The target is an RNA-binding S4 domain-containing protein from Minwuia, possibly a single domain of it. Its modelled site combined a protruding acidic loop, neighboring hydrophobic surfaces and a basic patch.

Target sequence: MTESAIRIDLWLWYARLFKSRSLAAKAVKGTRFRINKRVVTKPSQTIRPGDVLTFPRGDDVCVIEVVQIGARRGPTSEARGLYRDLAAHDAG

Starting antibody Fv, heavy and light chains: VH: QVQLQESGPGLVQPSQSLSITCTVSGFSVTRYTDHWVRQSPGKGLEWLGVINNKGASLYNAAFISRLSISKDNSKSQVFFKMNSLQTNDTAIYFCVRVVKGEKKKQYWGQGTLVTVSA VL: DVLMTQTPLSLPVSLGDQASISCRSSQTLDYYEGPEYLEWYLQKPGQSPKLLIYKVSNRASGVPDRFSGSGSGTDFTLKISRVEAADLGVYYCFQADLPPYTFGGGTKLEIK

Computed backbone of the complex, before any changes:
């Protein structure tokens, strides 16, 4: 399967993790945002399926795997399908 | 009963490093974050950083060049290290465990006073 | 950084009164999808802060229903419907929406 890449700021907006692409870009520049353990600061940094992102969300630090790059900022159900939560709660 | 206890040096000289250990006792859940907050007369309450149960951390940008948060889950300990202390770093330092659930629960240590004396 | 401005700085009340404390952020707290990450804390003398309200309006475990939070965007309010002696102390708002996370300067709730 051939994989495409997408800018991280655009993908974060598609995934509904940030309310706007500009806010996603600001978060990437202003925090210790990570792709696969490497700290990144460029919002234009590309990602692809299989990449692991570590970043803040409220009072938590999220660890997610990119599942799909998506094509748009769709409804919540579509957006939740773009990633898998790797720091997920246990069964409880 | 979850309890948090900070253990720190009390008195530190300027330019020295600060190390505080937060020891957590009681049963813990698998999803939580541990935060560090300090309180001083000049700056009030300041959030310093966070580490989650998997060891991923985030620091307040004003402190990122001199702050390190780490943990040892086998000992139920969270470590706070801050370099290059100055007198305005004098504060009460708290560790805080935040547990996710149907209702948010927080557990605060009693705090440890760190005085940076010129 | 997001500045959190609380008013009033001091709020004298009689027991049984309603109290209202305001918190205003210097930027809209709309960084992430979902409710704003806006919290309220009470700190009594010699004690650590205690979480009262999270995500604007949700009461933390063990917090009585006479505490309520509201607001959106930049303007947030904590209300106490019937002040009791146990409610006296300093109240802080806190935003965990836009790093670095920041506290307000505090509002002292005290007896007239």
């Amino acid at each position: 399967m051939t994989e495409s890449a997408i800018r991280i700021d655009l993908w974060l907006w598609y995934a509904r993790l940030f309310k706007s692409r500009s806010l996603a870009a600001k978060a990437v520049k202003g925090t210790r945002f990570r792709i696969n353990k490497r700290v990144v600061t460029k919002p234009s940094q590309t990602i692809r399926p299989g990449d692991v992102l570590t970043f803040p969300r409220g009072d938590d630090v999220c660890v997610i795997e990119v599942v799909q790059i998506g094509a748009r900022r769709g409804p919540t159900s579509e957006a939740r399908g773009l990633y898998r939560d790797l720091a997920a709660h246990d069964a409880g | 009963q979850v309890q948090l206890q900070e253990s720190g040096p009390g008195l530190v000289q300027p330019s020295q490093s600060l190390s505080i250990t937060c020891t957590v006792s009681g049963f813990s859940v698998t999803r939580y974050t541990d935060h560090w907050v300090r309180q001083s007369p000049g700056k009030g309450l300041e959030w310093l950083g966070v580490i989650n149960n998997k060891g991923a951390s985030l620091y307040n940008a004003a402190f990122i060049s001199r702050l390190s948060i780490s943990k040892d889950n086998s000992k139920s300990q969270v470590f706070f290290k801050m370099n290059s202390l100055q007198t305005n770093d004098t504060a009460i330092y708290f560790c805080v465990r935040v547990v996710k659930g149907e209702k948010k629960k927080q557990y605060w240590g009693q705090g440890t006073l760190v005085t940076v004396s010129a | 950084d997001v500045l959190m401005t609380q008013t009033p700085l001091s709020l004298p009340v009689s027991l049984g009164d309603q109290a209202s404390i305001s918190c205003r952020s210097s930027q809209t707290l709309d960084y992430y999808e979902g409710p704003e990450y806006l919290e309220w804390y009470l700190q009594k003398p010699g004690q650590s802060p205690k979480l009262l309200i999270y995500k604007v309006s949700n009461r933390a475990s063990g917090v009585p229903d006479r505490f309520s939070g509201s607001g959106s965007g930049t303007d947030f309010t904590l209300k106490i419907s019937r002040v009791e002696a146990a409610d006296l102390g300093v109240y802080y708002c806190f935003q965990a929406d836009l790093p670095p996370y920041t506290f307000g300067g505090g509002t002292k709730l005290e007896i007239k």

Numbering is sequential along each chain, and binder residues are labelled heavy or light. Both chains met the target loop of G58, D59 and D60, while light CDR-L1 reached target F18, L23 and the basic K19 and R73. All structures and outcomes here were computed rather than measured, so real binding may differ.

## Design 1: CDR-H3 and CDR-L1

Mutating heavy K to Y at position 104 and light G to M at position 34 was predicted to be severely damaging. Heavy K104 had formed a salt bridge with target D59, and light G34 had grazed target K19. The mutant could not be placed reliably, so its contacts offered no explanation. The starting design remained the incumbent, the base for further mutations.

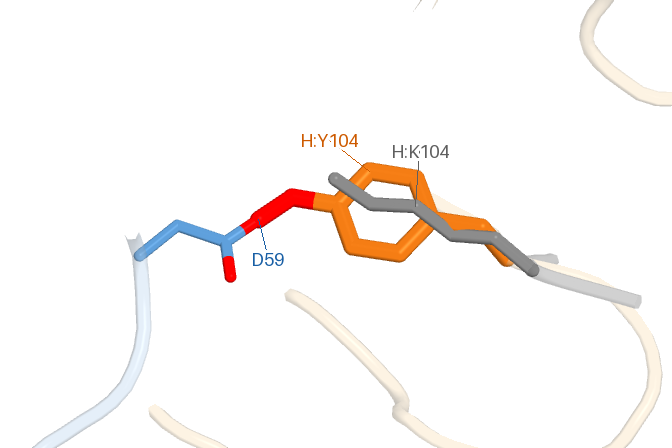
Heavy K to Y at position 104 beside target D59, with the old side chain gray, the new one orange and target residues blue. Each close-up shows one of several predicted models, with close polar atoms joined by dashes; the text follows the consensus of the predictions, so the two can differ.

## Design 2: CDR-H2 and CDR-L3

Heavy S to G at position 57, with light P to I at position 99, was computed to be neutral and was not kept. Heavy G57 made a backbone hydrogen bond to target R34, which the serine had only brushed. Light I99 retained the proline's contact with target P56 but lost target T31. Gains and losses may have cancelled.

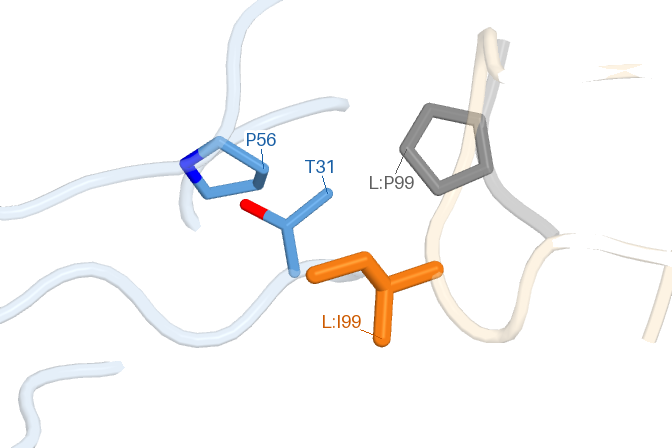
Light P to I at position 99, with target T31 and P56.

## Design 3: CDR-H2 and CDR-L3

The calculation favored heavy L to N at position 58 together with light Y to H at position 101. Heavy N58 still lay against target P56, and light H101 kept the hydrogen bond to the target G58 backbone without the tyrosine's packing. Light Y32 gained packing and a hydrogen bond at target G58, while heavy H35 lost its hold on target D59. The smaller side chains may have let the loop settle differently, but neither mutation could be credited alone. This design became the incumbent.

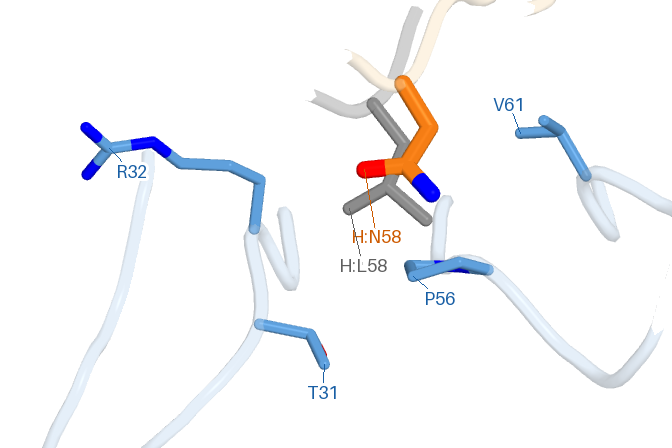
Heavy L to N at position 58, with target T31, R32, P56 and V61.

## Design 4: CDR-H1

Heavy Y to I at position 32 was predicted to be tolerated, without benefit. Neither side chain touched the target consistently, which probably explains the indifference. The incumbent stayed.

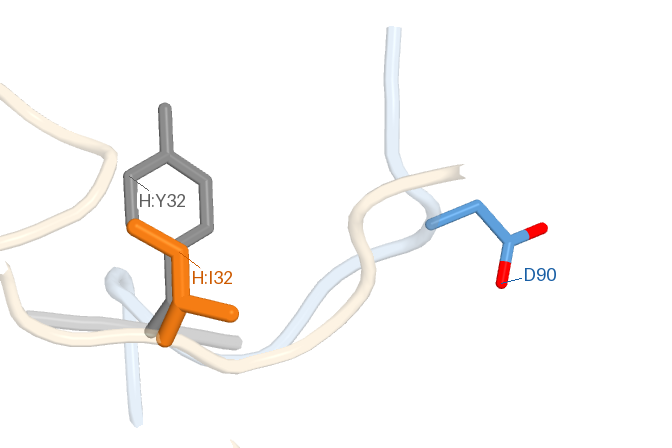
Heavy Y to I at position 32, with target D90.

## Design 5: CDR-L1

Light Y to S at position 32 was strongly disfavored by the calculation. The tyrosine had rested against target F18, R57 and G58 and hydrogen-bonded to the G58 backbone. Serine kept only the F18 contact, and the binder shifted. The large ring appeared to brace the complex by spanning the hydrophobic surface and the loop.

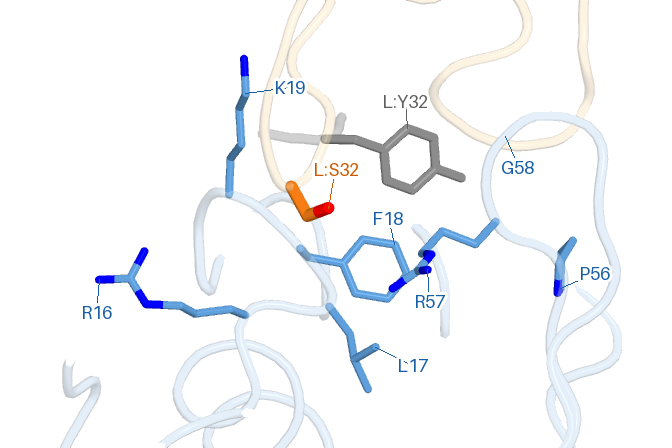
Light Y to S at position 32, with target F18, R57, G58 and their neighbors.

## Design 6: CDR-L1

Changing light E to S at position 33 was computed to be unfavorable. Glutamate had formed salt bridges with target R16 and R73, whereas serine hydrogen-bonded to the backbone of target F18 and K19. In such basic surroundings, neutral hydrogen bonds apparently could not replace a negative charge.

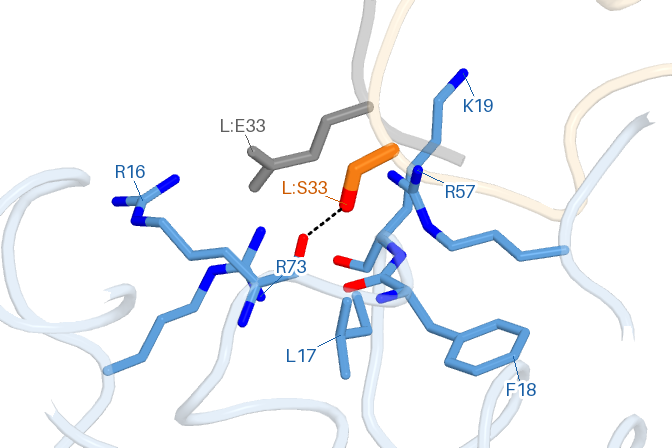
Light E to S at position 33, with target R16, F18, K19 and R73.

## Design 7: CDR-L1

Light D to K at position 30 was predicted to be damaging. Aspartate had lightly touched target K19 and L23. Lysine packed against K19, bringing positive charges together, and light Y32 lost its contacts with target G58. Either charge or added length could have disturbed CDR-L1.

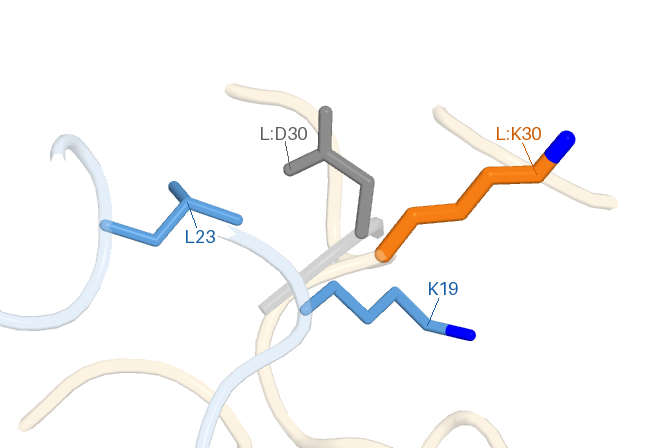
Light D to K at position 30, with target K19 and L23.

## Design 8: CDR-L1

Light Y to M at position 31 was predicted to be advantageous and joined the incumbent. Methionine preserved the packing against target F18 and L23 and the backbone hydrogen bond with target K19, but gave up target K26 and A27. Lost contacts do not explain a gain, although a flexible hydrophobic side chain may have fitted this surface more comfortably.

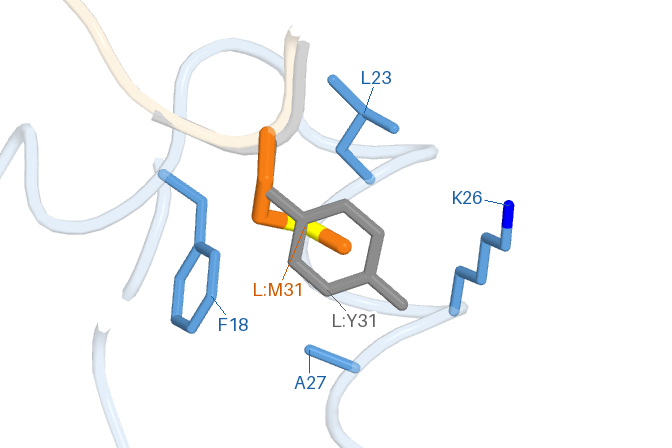
Light Y to M at position 31, with target F18, L23, K26 and A27.

## Design 9: CDR-H2

For heavy Y to W at position 59, the computed result was unfavorable. Tryptophan pressed against target R32, which tyrosine had scarcely reached, and further contacts appeared elsewhere. These gains left the outcome unexplained: more contact did not mean a better prediction.

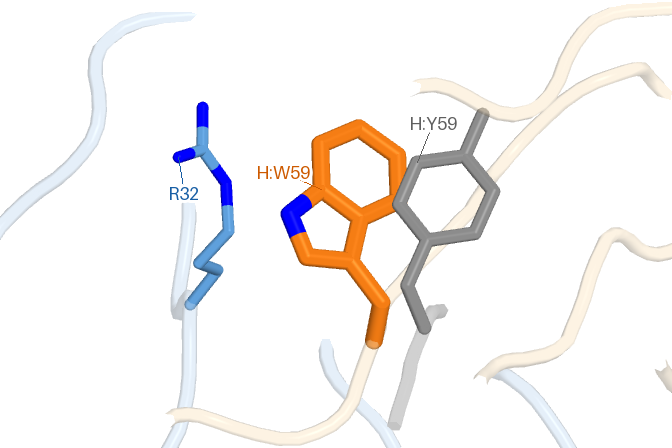
Heavy Y to W at position 59, with target R32.

## Design 10: CDR-H1 and CDR-L1

Pairing heavy H to V at position 35 with light Y to H at position 37 was predicted to be highly damaging. Heavy V35 lost the histidine's faint contact with target D59, and light H37 only skimmed target G58 and D59, where tyrosine had packed. Both chains seemed to loosen around the loop, and either mutation could have been responsible.

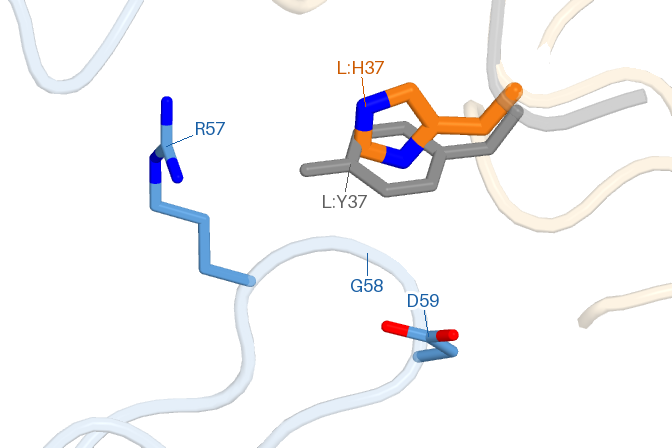
Light Y to H at position 37, with target R57, G58 and D59.

## Design 11: CDR-H1

Heavy V to Y at position 29 plus heavy H to K at position 35 was computed to be very unfavorable. Heavy position 29 made no lasting target contact before or after, and heavy K35 failed to engage target D59 despite its complementary charge. Heavy R31 lost its salt bridges to target D60 and D85, suggesting that CDR-H1 had been distorted.

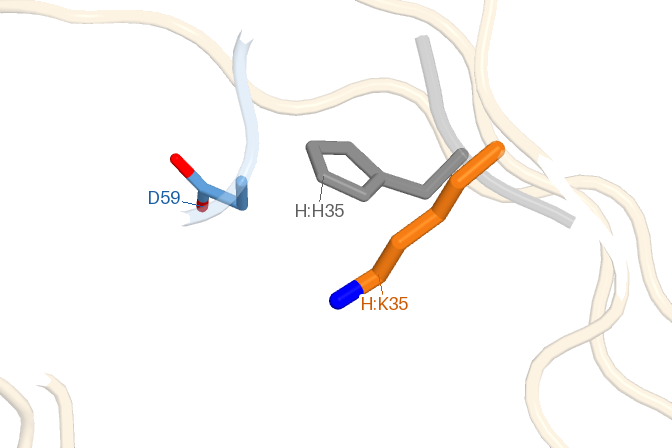
Heavy H to K at position 35, with target D59.

## Design 12: CDR-H2

Heavy K to I at position 54 was favored by the calculation, giving a new incumbent. Lysine had touched target A87; isoleucine also reached target V63, and its branched hydrocarbon plausibly suited this nonpolar patch. Heavy V50 gained contact with target V61, and heavy T33 and H35 hydrogen-bonded to the target D59 backbone.

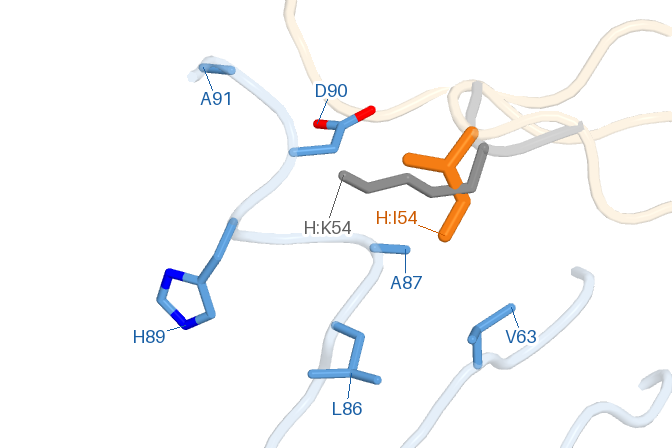
Heavy K to I at position 54, with target V63, A87 and nearby residues.

## Design 13: CDR-L1

Together, light Y to P at position 37 and light E to M at position 39 were predicted to be tolerated, but were not carried forward. Neither new residue held a target contact. Losing the tyrosine's packing against target G58 may have been offset by removing the glutamate's repulsion of target D59.

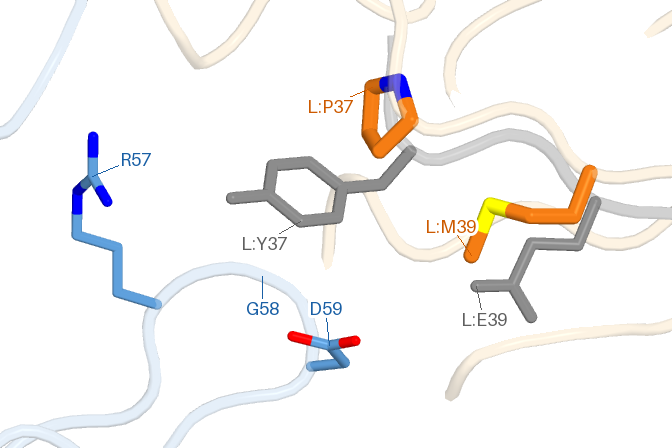
Light Y to P at position 37 and E to M at position 39, with target R57, G58 and D59.

## Design 14: CDR-H3

On its own, heavy K to Y at position 104 was computed to be neutral, and the incumbent stood. A hydrogen bond replaced the salt bridge to target D59, which paired with heavy K100 instead. This cast suspicion on light M34 in design 1, although the background sequence had since changed.

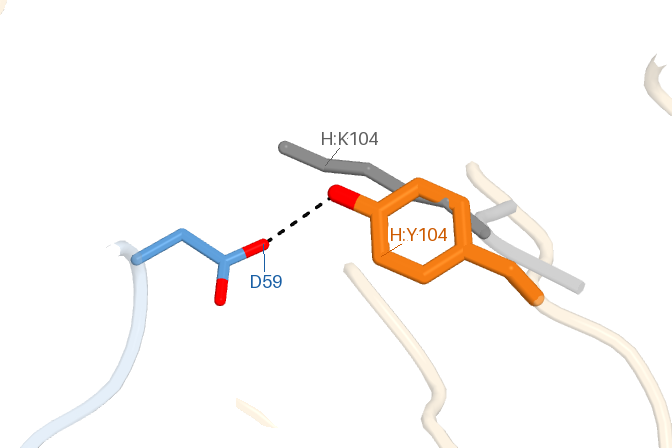
Heavy K to Y at position 104, with target D59.

## Design 15: CDR-L1

Light D to W at position 30 was disfavored by the calculation. Both residues lay against target L23, but heavy T33 lost its hydrogen bond to target D59. Like the earlier lysine, tryptophan added bulk and removed a negative charge near the basic patch, so either property might have mattered.

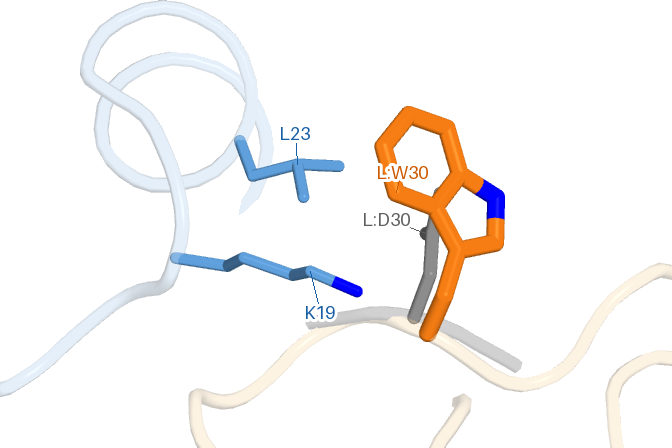
Light D to W at position 30, with target K19 and L23.

## What the predictions favored

The best was design 12, computed to be far more favorable than the start, with a confidently predicted interface. It carried heavy K to I at position 54 and L to N at position 58, plus light Y to M at position 31 and Y to H at position 101.

Final sequence: VH: QVQLQESGPGLVQPSQSLSITCTVSGFSVTRYTDHWVRQSPGKGLEWLGVINNIGASNYNAAFISRLSISKDNSKSQVFFKMNSLQTNDTAIYFCVRVVKGEKKKQYWGQGTLVTVSA VL: DVLMTQTPLSLPVSLGDQASISCRSSQTLDMYEGPEYLEWYLQKPGQSPKLLIYKVSNRASGVPDRFSGSGSGTDFTLKISRVEAADLGVYYCFQADLPPHTFGGGTKLEIK

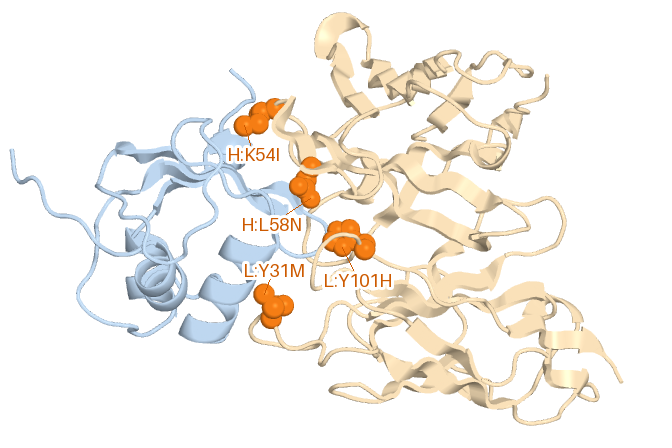
The final complex, with the target pale blue, the binder pale orange and side chains that differ from the start as orange spheres.

In CDR-L1, the predictions favored a small acidic residue at light 30, methionine at light 31 against target F18 and L23, tyrosine at light 32 reaching target G58, and an acid at light 33 facing target R16 and R73. They also favored a hydrophobic residue at heavy 54 against target V63 and A87, and heavy N58 with light H101 as a pair.

The target's acidic loop was held by hydrogen bonds to its backbone from heavy T33, heavy H35 and light H101, and by salt bridges from heavy K100 and K104, the latter replaceable by tyrosine. The predictions argued against shrinking light Y32, removing the acids at light 30 and 33, or enlarging heavy Y59. Replacing heavy H35 or light G34 also looked risky, though that evidence came only from paired mutations.